The starting design is a 119-residue nanobody modelled against the ribosome assembly RNA-binding protein YhbY from a Myxococcales bacterium. All structures and effects described here come from computational prediction and may not reflect real binding.

Target sequence: MARPAAKKKPLEPLTGRQRKHLRGLGHHVEPIVQIGHQGLTDAVAKAVDEALEHHELIKVKVGKNAPDPDRPAIADQLKDRLRCHVVQTMGRVITLYREASDEERRTITLPAVRPDEPEEEE

Starting nanobody: QVQLVESGGGLVQPGGSLRLSCAASGSTSQLFLMGWYRQAPGEQRESVASMTIIRLPKYADSVKGRFTISRDNAKNTVALQMNSLKPEDTAVYYCHAEQFADNKYYNYWGQGTQVTVSS

Here is the predicted structure of the unmutated complex.
């Protein structure tokens, strides 16, 4: 079951420490979903949503023939549509993070937010 | 499809140790979660320990500090080191894996291995 729709406010951005932590954890993770010539379809979005709920930290690969090969635009679509964080965009690979709604599936603990730590853009 | 085969169960005295092992075979790519469940007679199957493909472990509260899960991604094996065993750990232990294939998640279970902790 998808999480209830959040109010229209954006998610809190990841801090630099949190982003670095997630990059380290995901260094060897292989992409799990590919976005092909039909782009970010409902089926692809559902697959990404399920993968985020199961593993919290995943990678998505954007194929060469995707309708919008610009990774920032696709990354923004994923972030907005799935209410998740974009940890990193490197080449055609987008690293995503979202805390599982099912507490039994949560395995990733982010470093605590420090009051004076600057936020980084996703 | 994926087949899971457990080994290492047996009879042990309280305070003793056992090491369970599970090997996955078949189409074993992208086993994102491997772990162990147990079921005692008359009880529901419960999660004991699991480890994601990025090697983040999770343990049931009842086994923390006594059990250690480990995983070899190259060999697709998962092991459970069980120390300081108690009679309440007596159960059939099942290997479990989740795989992502064809944009779906599949769950696989072993046949189980008996662990008996008794004086």
């Amino acid at each position: 079951m998808a999480r209830p729709a959040a109010k229209k406010k954006p998610l809190e951005p990841l801090t630099g420490r949190q982003r670095k932590h997630l990059r380290g954890l995901g260094h060897h993770v292989e992409p799990i979903v590919q976005i092909g010539h039909q782009g970010l379809t409902d089926a692809v979005a559902k697959a990404v949503d399920e993968a985020l709920e199961h593993h919290e930290l995943i990678k998505v690969k954007v194929g060469k023939n995707a309708p919008d090969p610009d990774r920032p635009a696709i990354a923004d679509q994923l972030k907005d549509r799935l209410r998740c964080h974009v940890v990193q965009t490197m080449g055609r690979v987008i690293t995503l993070y979202r805390e599982a709604s099912d507490e039994e599936r949560r395995t990733i603990t982010l470093p605590a937010v420090r009051p004076d730590e600057p936020e980084e853009e996703e | 499809q994926v087949q899971l085969v457990e080994s290492g169960g047996g009879l042990v005295q309280p305070g003793g140790s056992l090491r369970l092992s599970c090997a996955a075979s078949g189409s074993t790519s992208q086993l994102f979660l491997m772990g162990w469940y147990r079921q005692a007679p008359g009880e529901q199957r419960e999660s004991v320990a699991s480890m994601t493909i990025i090697r983040l472990p999770k343990y049931a509260d009842s086994v923390k500090g006594r059990f250690t899960i480990s995983r070899d991604n190259a060999k697709n094996t998962v092991a459970l080191q069980m120390n300081s065993l108690k009679p309440e750990d007596t159960a059939v232990y099942y290997c479990h894996a989740e795989q992502f294939a064809d944009n779906k998640y599949y769950n696989y279970w072993g046949q189980g291995t008996q662990v008996t902790v008794s004086s």

All three binding loops meet the target. In CDR1, Phe32 rests on target Ile32 and His55. In CDR2, Thr52 touches target Thr107, Leu56 lies against target Leu25, Thr107 and Ile108, and Lys58 hydrogen-bonds to the target backbone at Glu103 and Arg106. In CDR3, Glu98 pairs with target Arg105, Phe100 covers target Ile32 and Val33, and Asn103 and Tyr105 lie along the target helix bearing Ala47, Ala51, His54 and His55. Each chain is numbered sequentially, without an antibody scheme. Every change is made in the nanobody, on the best design so far, called the parent.

## Phe32Trp

Taken alone, the Phe32Trp variant is predicted to bind about as tightly as the parent. The indole keeps the contacts with target Ile32 and His55 and also reaches Val29 and Ile58. The wider footprint brings no evident benefit, and Phe32 stays.

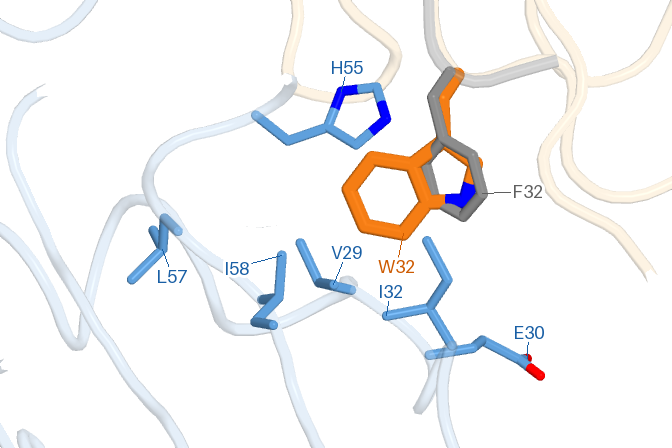
Phe32Trp, with the old side chain gray, the new one orange and target residues, including Ile32 and His55, blue. Each close-up shows one of several predicted models, with close polar atoms joined by dashes; the text goes by what most predictions agree on, which may be fewer bonds.

## Ile54Ala

For Ile54Ala, computed binding is weaker than the parent's. Ile54 in CDR2 only grazes target Leu25, Val29 and Leu57, yet with alanine the complex cannot be placed reliably. A methyl group is probably too short to cover this hydrophobic patch.

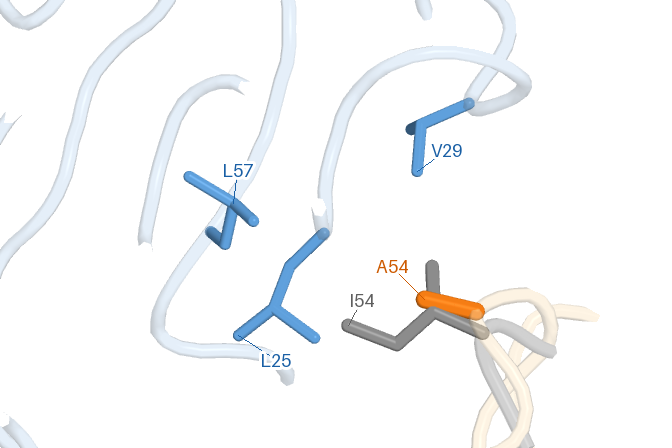
Ile54Ala beside target Leu25, Val29 and Leu57.

## Leu56Phe

The Leu56Phe mutant is expected to bind less avidly than the parent. Leucine fits against target Leu25, Thr107 and Ile108, whereas phenylalanine leaves the binding arrangement uncertain. The rigid ring may be too bulky here, and leucine is retained.

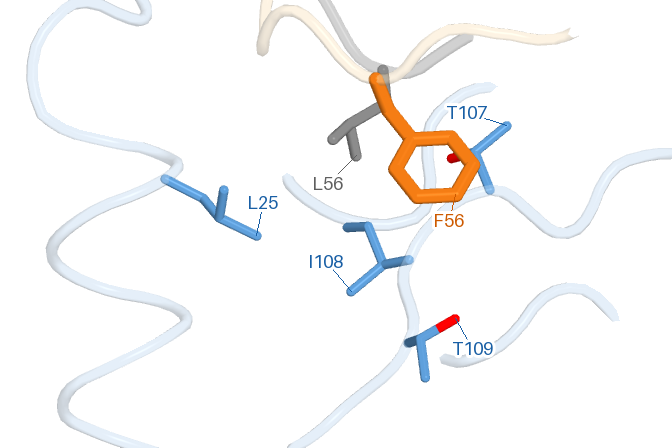
Leu56Phe beside target Leu25, Thr107, Ile108 and Thr109.

## Ile54Leu

On its own, Ile54Leu is predicted to tighten binding. Where isoleucine only skims the hydrophobic patch, leucine settles onto target Leu25 and Leu57. Moving the branch one carbon farther from the backbone apparently puts the same nonpolar volume within better reach. This variant becomes the parent.

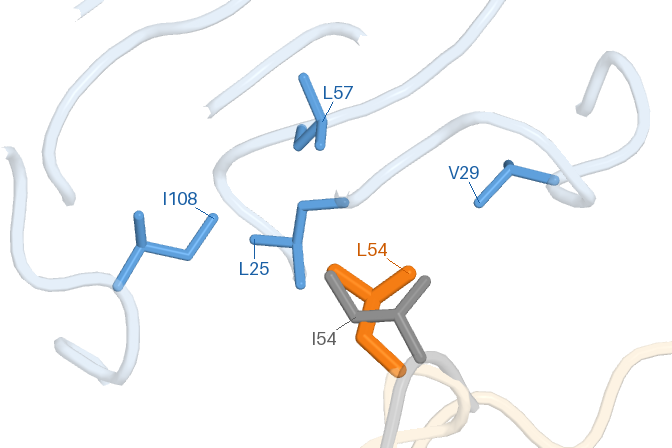
Ile54Leu beside target Leu25, Val29, Leu57 and Ile108.

## Phe32Val

With Phe32Val, modelled binding is far weaker than the parent's. The ring that lay on target Ile32 and His55 is gone, and no dependable complex emerges. Since tryptophan is tolerated, the position seems to need a broad aromatic surface.

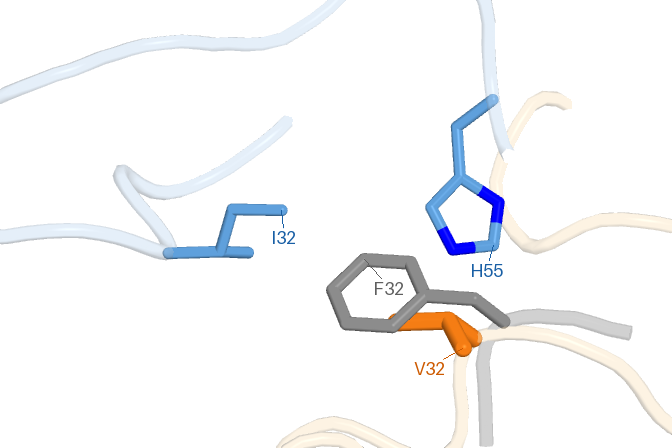
Phe32Val beside target Ile32 and His55.

## Tyr105Arg

The Tyr105Arg mutant is expected to bind far more avidly than the parent. Tyrosine lies against target Ala51, His54 and His55 and hydrogen-bonds to the last. Arginine keeps the His54 contact and runs alongside target Glu50, forming a salt bridge with it. The fit of its guanidinium group against this helix may underlie the gain.

Other contacts also shift. Binder Phe32 gains target Val29, binder Phe100 trades target Val33 for His55, and binder Asn103 moves from target Ala47 to Val33. Binder Glu98 loses its salt bridge to the target's own Arg105. The change is carried forward.

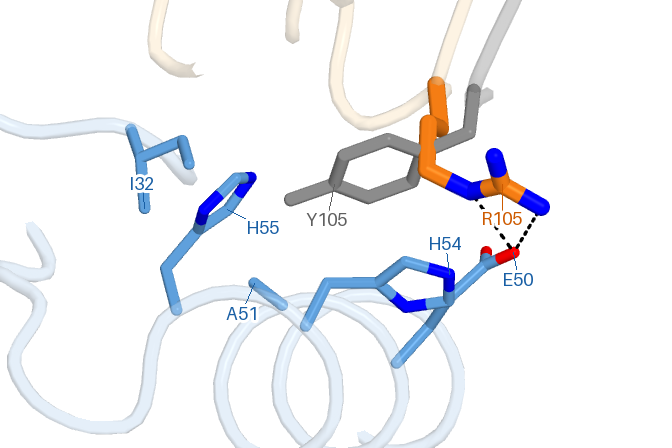
Tyr105Arg beside target Glu50, Ala51, His54 and His55.

## Arg105Lys

Taken alone, Arg105Lys is predicted to weaken binding greatly. Lysine preserves both the salt bridge to target Glu50 and the contact with His54, while binder Lys58 loses its contact with target Thr107. These contacts hardly explain so large a drop, but positive charge alone appears insufficient. Arginine stays.

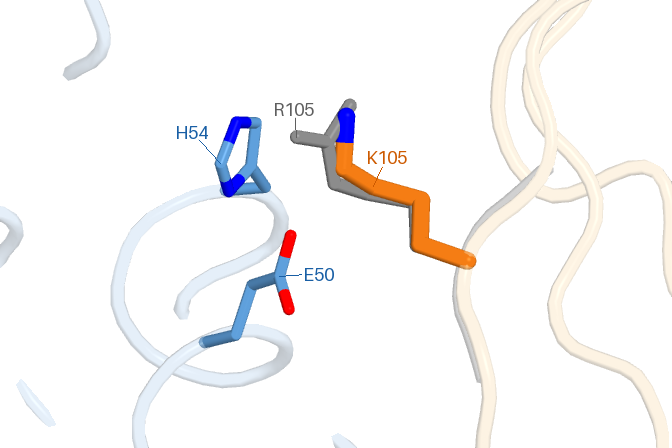
Arg105Lys beside target Glu50 and His54.

## Phe100Trp

For Phe100Trp, computed binding is stronger than the parent's. Both rings touch target Ile32 and Ala51, but tryptophan exchanges His55 for Glu50. Binder Ile53 replaces Phe32 against target Val29, and binder Arg105 keeps its salt bridge to target Glu50 while no longer lying against it. The larger ring plausibly fills the space between the target's loop and helix better. This variant becomes the parent.

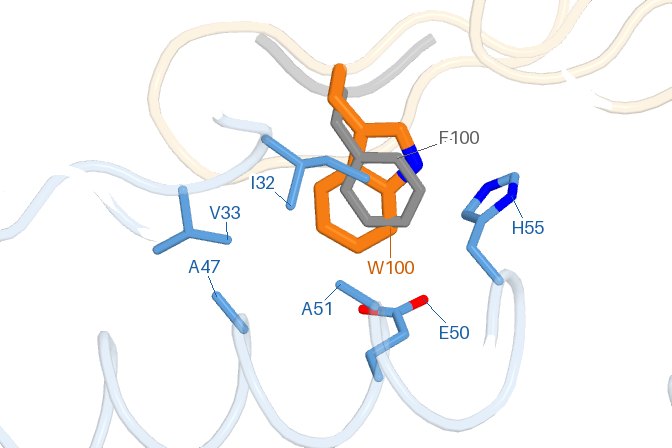
Phe100Trp beside target Ile32, Glu50, Ala51 and His55.

## Arg105Thr

The Arg105Thr mutant is expected to bind less avidly than the parent. Threonine still touches target His54 but, being short and neutral, forms no salt bridge with Glu50. Binder Glu98 regains target Arg105, while binder Ile53 and Leu54 lose target Val29. Together with the lysine result, this suggests that both the shape and the charge of arginine matter.

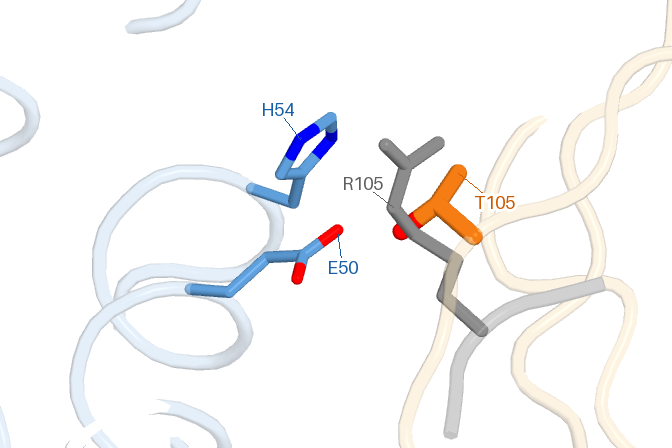
Arg105Thr beside target Glu50 and His54.

## Leu56Gln

By itself, Leu56Gln is predicted to loosen binding. Glutamine retains target Leu25 but loses Thr107 and Ile108. A polar amide probably suits this largely nonpolar site poorly, so leucine remains preferred over both replacements.

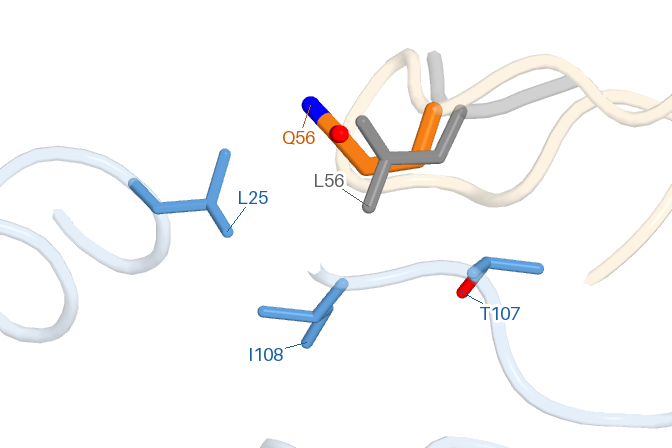
Leu56Gln beside target Leu25, Thr107 and Ile108.

## Asn103Tyr

With Asn103Tyr, modelled binding is far weaker than the parent's. Asparagine touches target Val33 and hydrogen-bonds to the backbone of Gln34. Tyrosine does both and also reaches target Val44 and Ala47. Among other shifts, binder Trp100 replaces Glu98 as hydrogen-bond partner to target His55. The contacts give no clear cause, although the added bulk may strain CDR3.

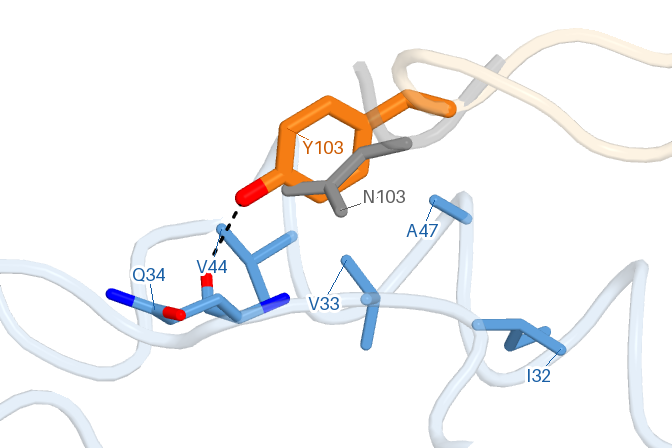
Asn103Tyr beside target Val33, Gln34, Val44 and Ala47.

## Asn103Leu

The Asn103Leu mutant is expected to bind far less avidly than the parent. Leucine touches target Val33, Val44 and Ala47 but loses the hydrogen bond to Gln34. Tyrosine keeps such a bond and also fares badly, so the likelier common cause is a larger, less polar group pressing toward the target helix. Asn103 stays.

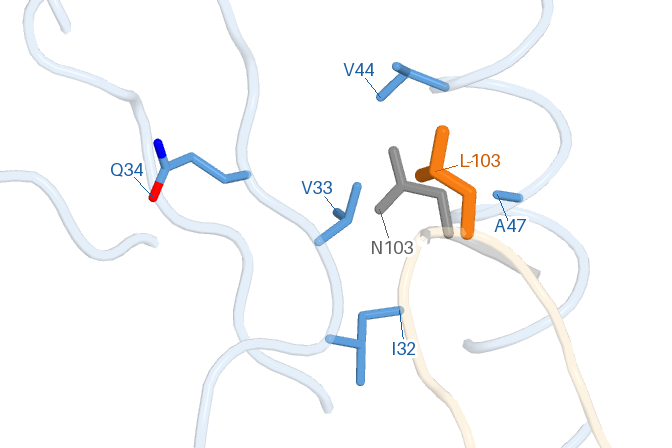
Asn103Leu beside target Val33, Gln34, Val44 and Ala47.

## Thr52Val

Taken alone, the Thr52Val variant is predicted to bind less tightly than the parent. Threonine now only brushes target His55 and Thr107, and valine brushes just His55. Binder Leu54 shifts from target Leu25 to His28, and binder Gln30 loses its hydrogen bond to the backbone of target Pro31. The threonine hydroxyl may therefore act indirectly, helping to position CDR2.

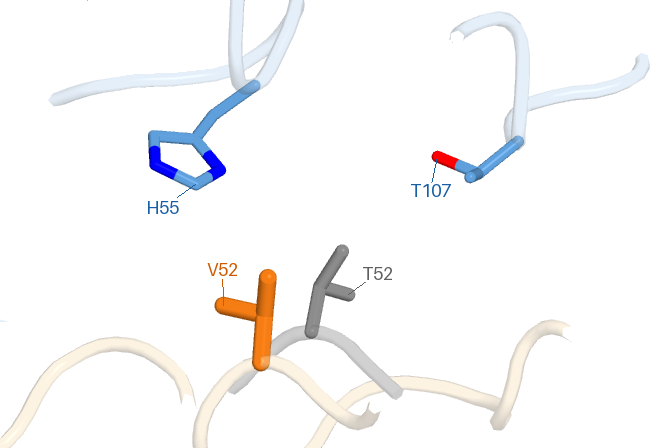
Thr52Val beside target His55 and Thr107.

## Pro57Leu

For Pro57Leu, computed binding is weaker than the parent's. Neither residue makes lasting contact with the target. Despite gains elsewhere, the flanking binder residues suffer: Leu56 loses target Ile108, and Lys58 loses target Glu104. Proline's constrained backbone probably holds these neighbours in place.

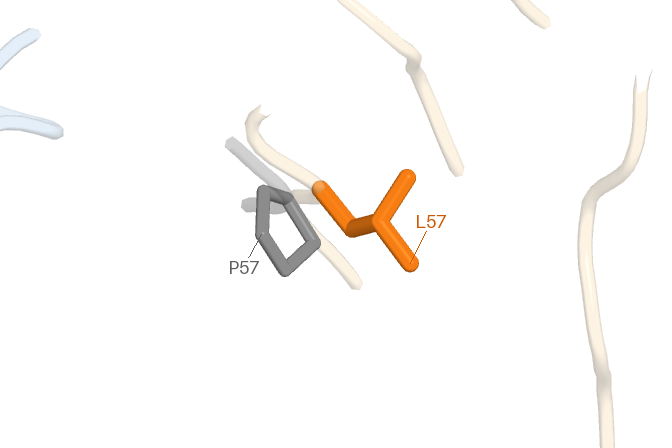
Pro57Leu, with no target residue near enough to be drawn.

## Leu54Phe

The Leu54Phe mutant is expected to bind less avidly than the parent. Both side chains meet target Leu25, Val29 and Leu57, so their own contacts do not explain the difference. Neighbouring binder Ile53 loses target Val29, perhaps because the ring fits the patch less comfortably. Leucine is kept.

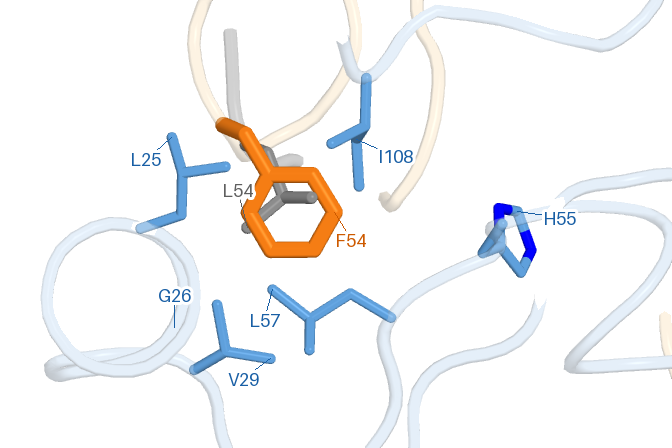
Leu54Phe beside target Leu25, Val29 and Leu57.

## Leu33Val

On its own, Leu33Val is predicted to weaken binding. Either residue only grazes target His55, but with valine the adjacent binder Phe32 leaves target His55 and picks up Glu30. Leu33 may help orient that ring, and it is retained.

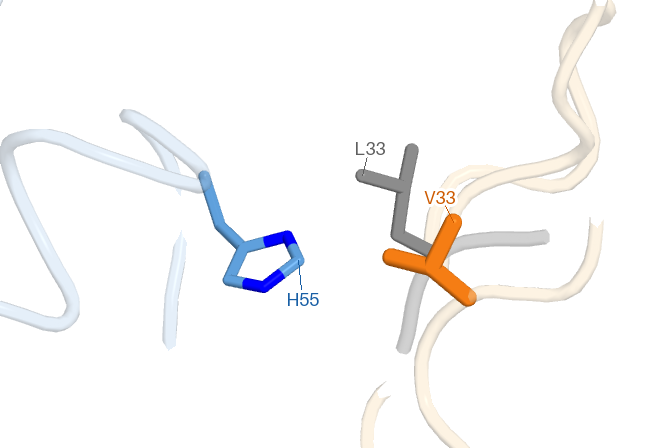
Leu33Val beside target His55.

## The resulting design

The best design carries Ile54Leu/Phe100Trp/Tyr105Arg. It is predicted to bind far more strongly than the starting nanobody, and its interface is modelled with confidence.

Final nanobody: QVQLVESGGGLVQPGGSLRLSCAASGSTSQLFLMGWYRQAPGEQRESVASMTILRLPKYADSVKGRFTISRDNAKNTVALQMNSLKPEDTAVYYCHAEQWADNKRYNYWGQGTQVTVSS

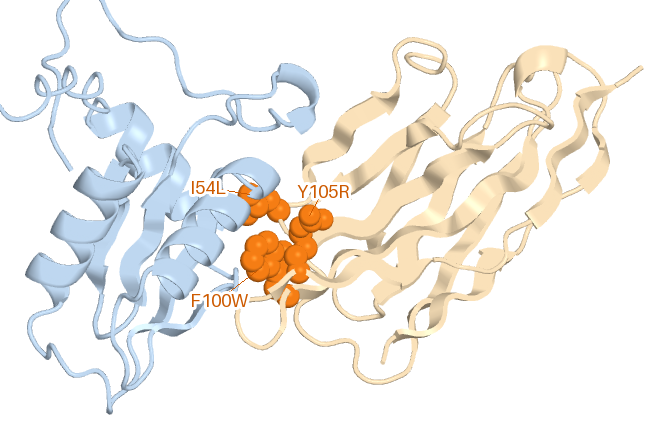
The final complex, with the target pale blue, the binder pale orange and the side chains changed by Ile54Leu/Phe100Trp/Tyr105Arg as orange spheres.

The predictions favor a binder that covers two neighbouring surfaces of YhbY. Around target Leu25, they favor leucine at binder positions 54 and 56, with Lys58 bonding to the backbone of target Arg106. Across target Ile32 and the helix bearing Glu50 and His55, they favor an aromatic ring at binder position 32, tryptophan at 100 and specifically arginine at 105, with a compact asparagine at 103 against the target strand.

They also favor keeping binder Leu33, Thr52 and Pro57, which seem to support the loops while scarcely touching the target. The changes to avoid are small side chains at 32 or 54, phenylalanine at 54 or 56, a polar amide at 56, and greater bulk at 103. In these models, neither extra contacts nor a conserved charge guarantees a better or even an equal design.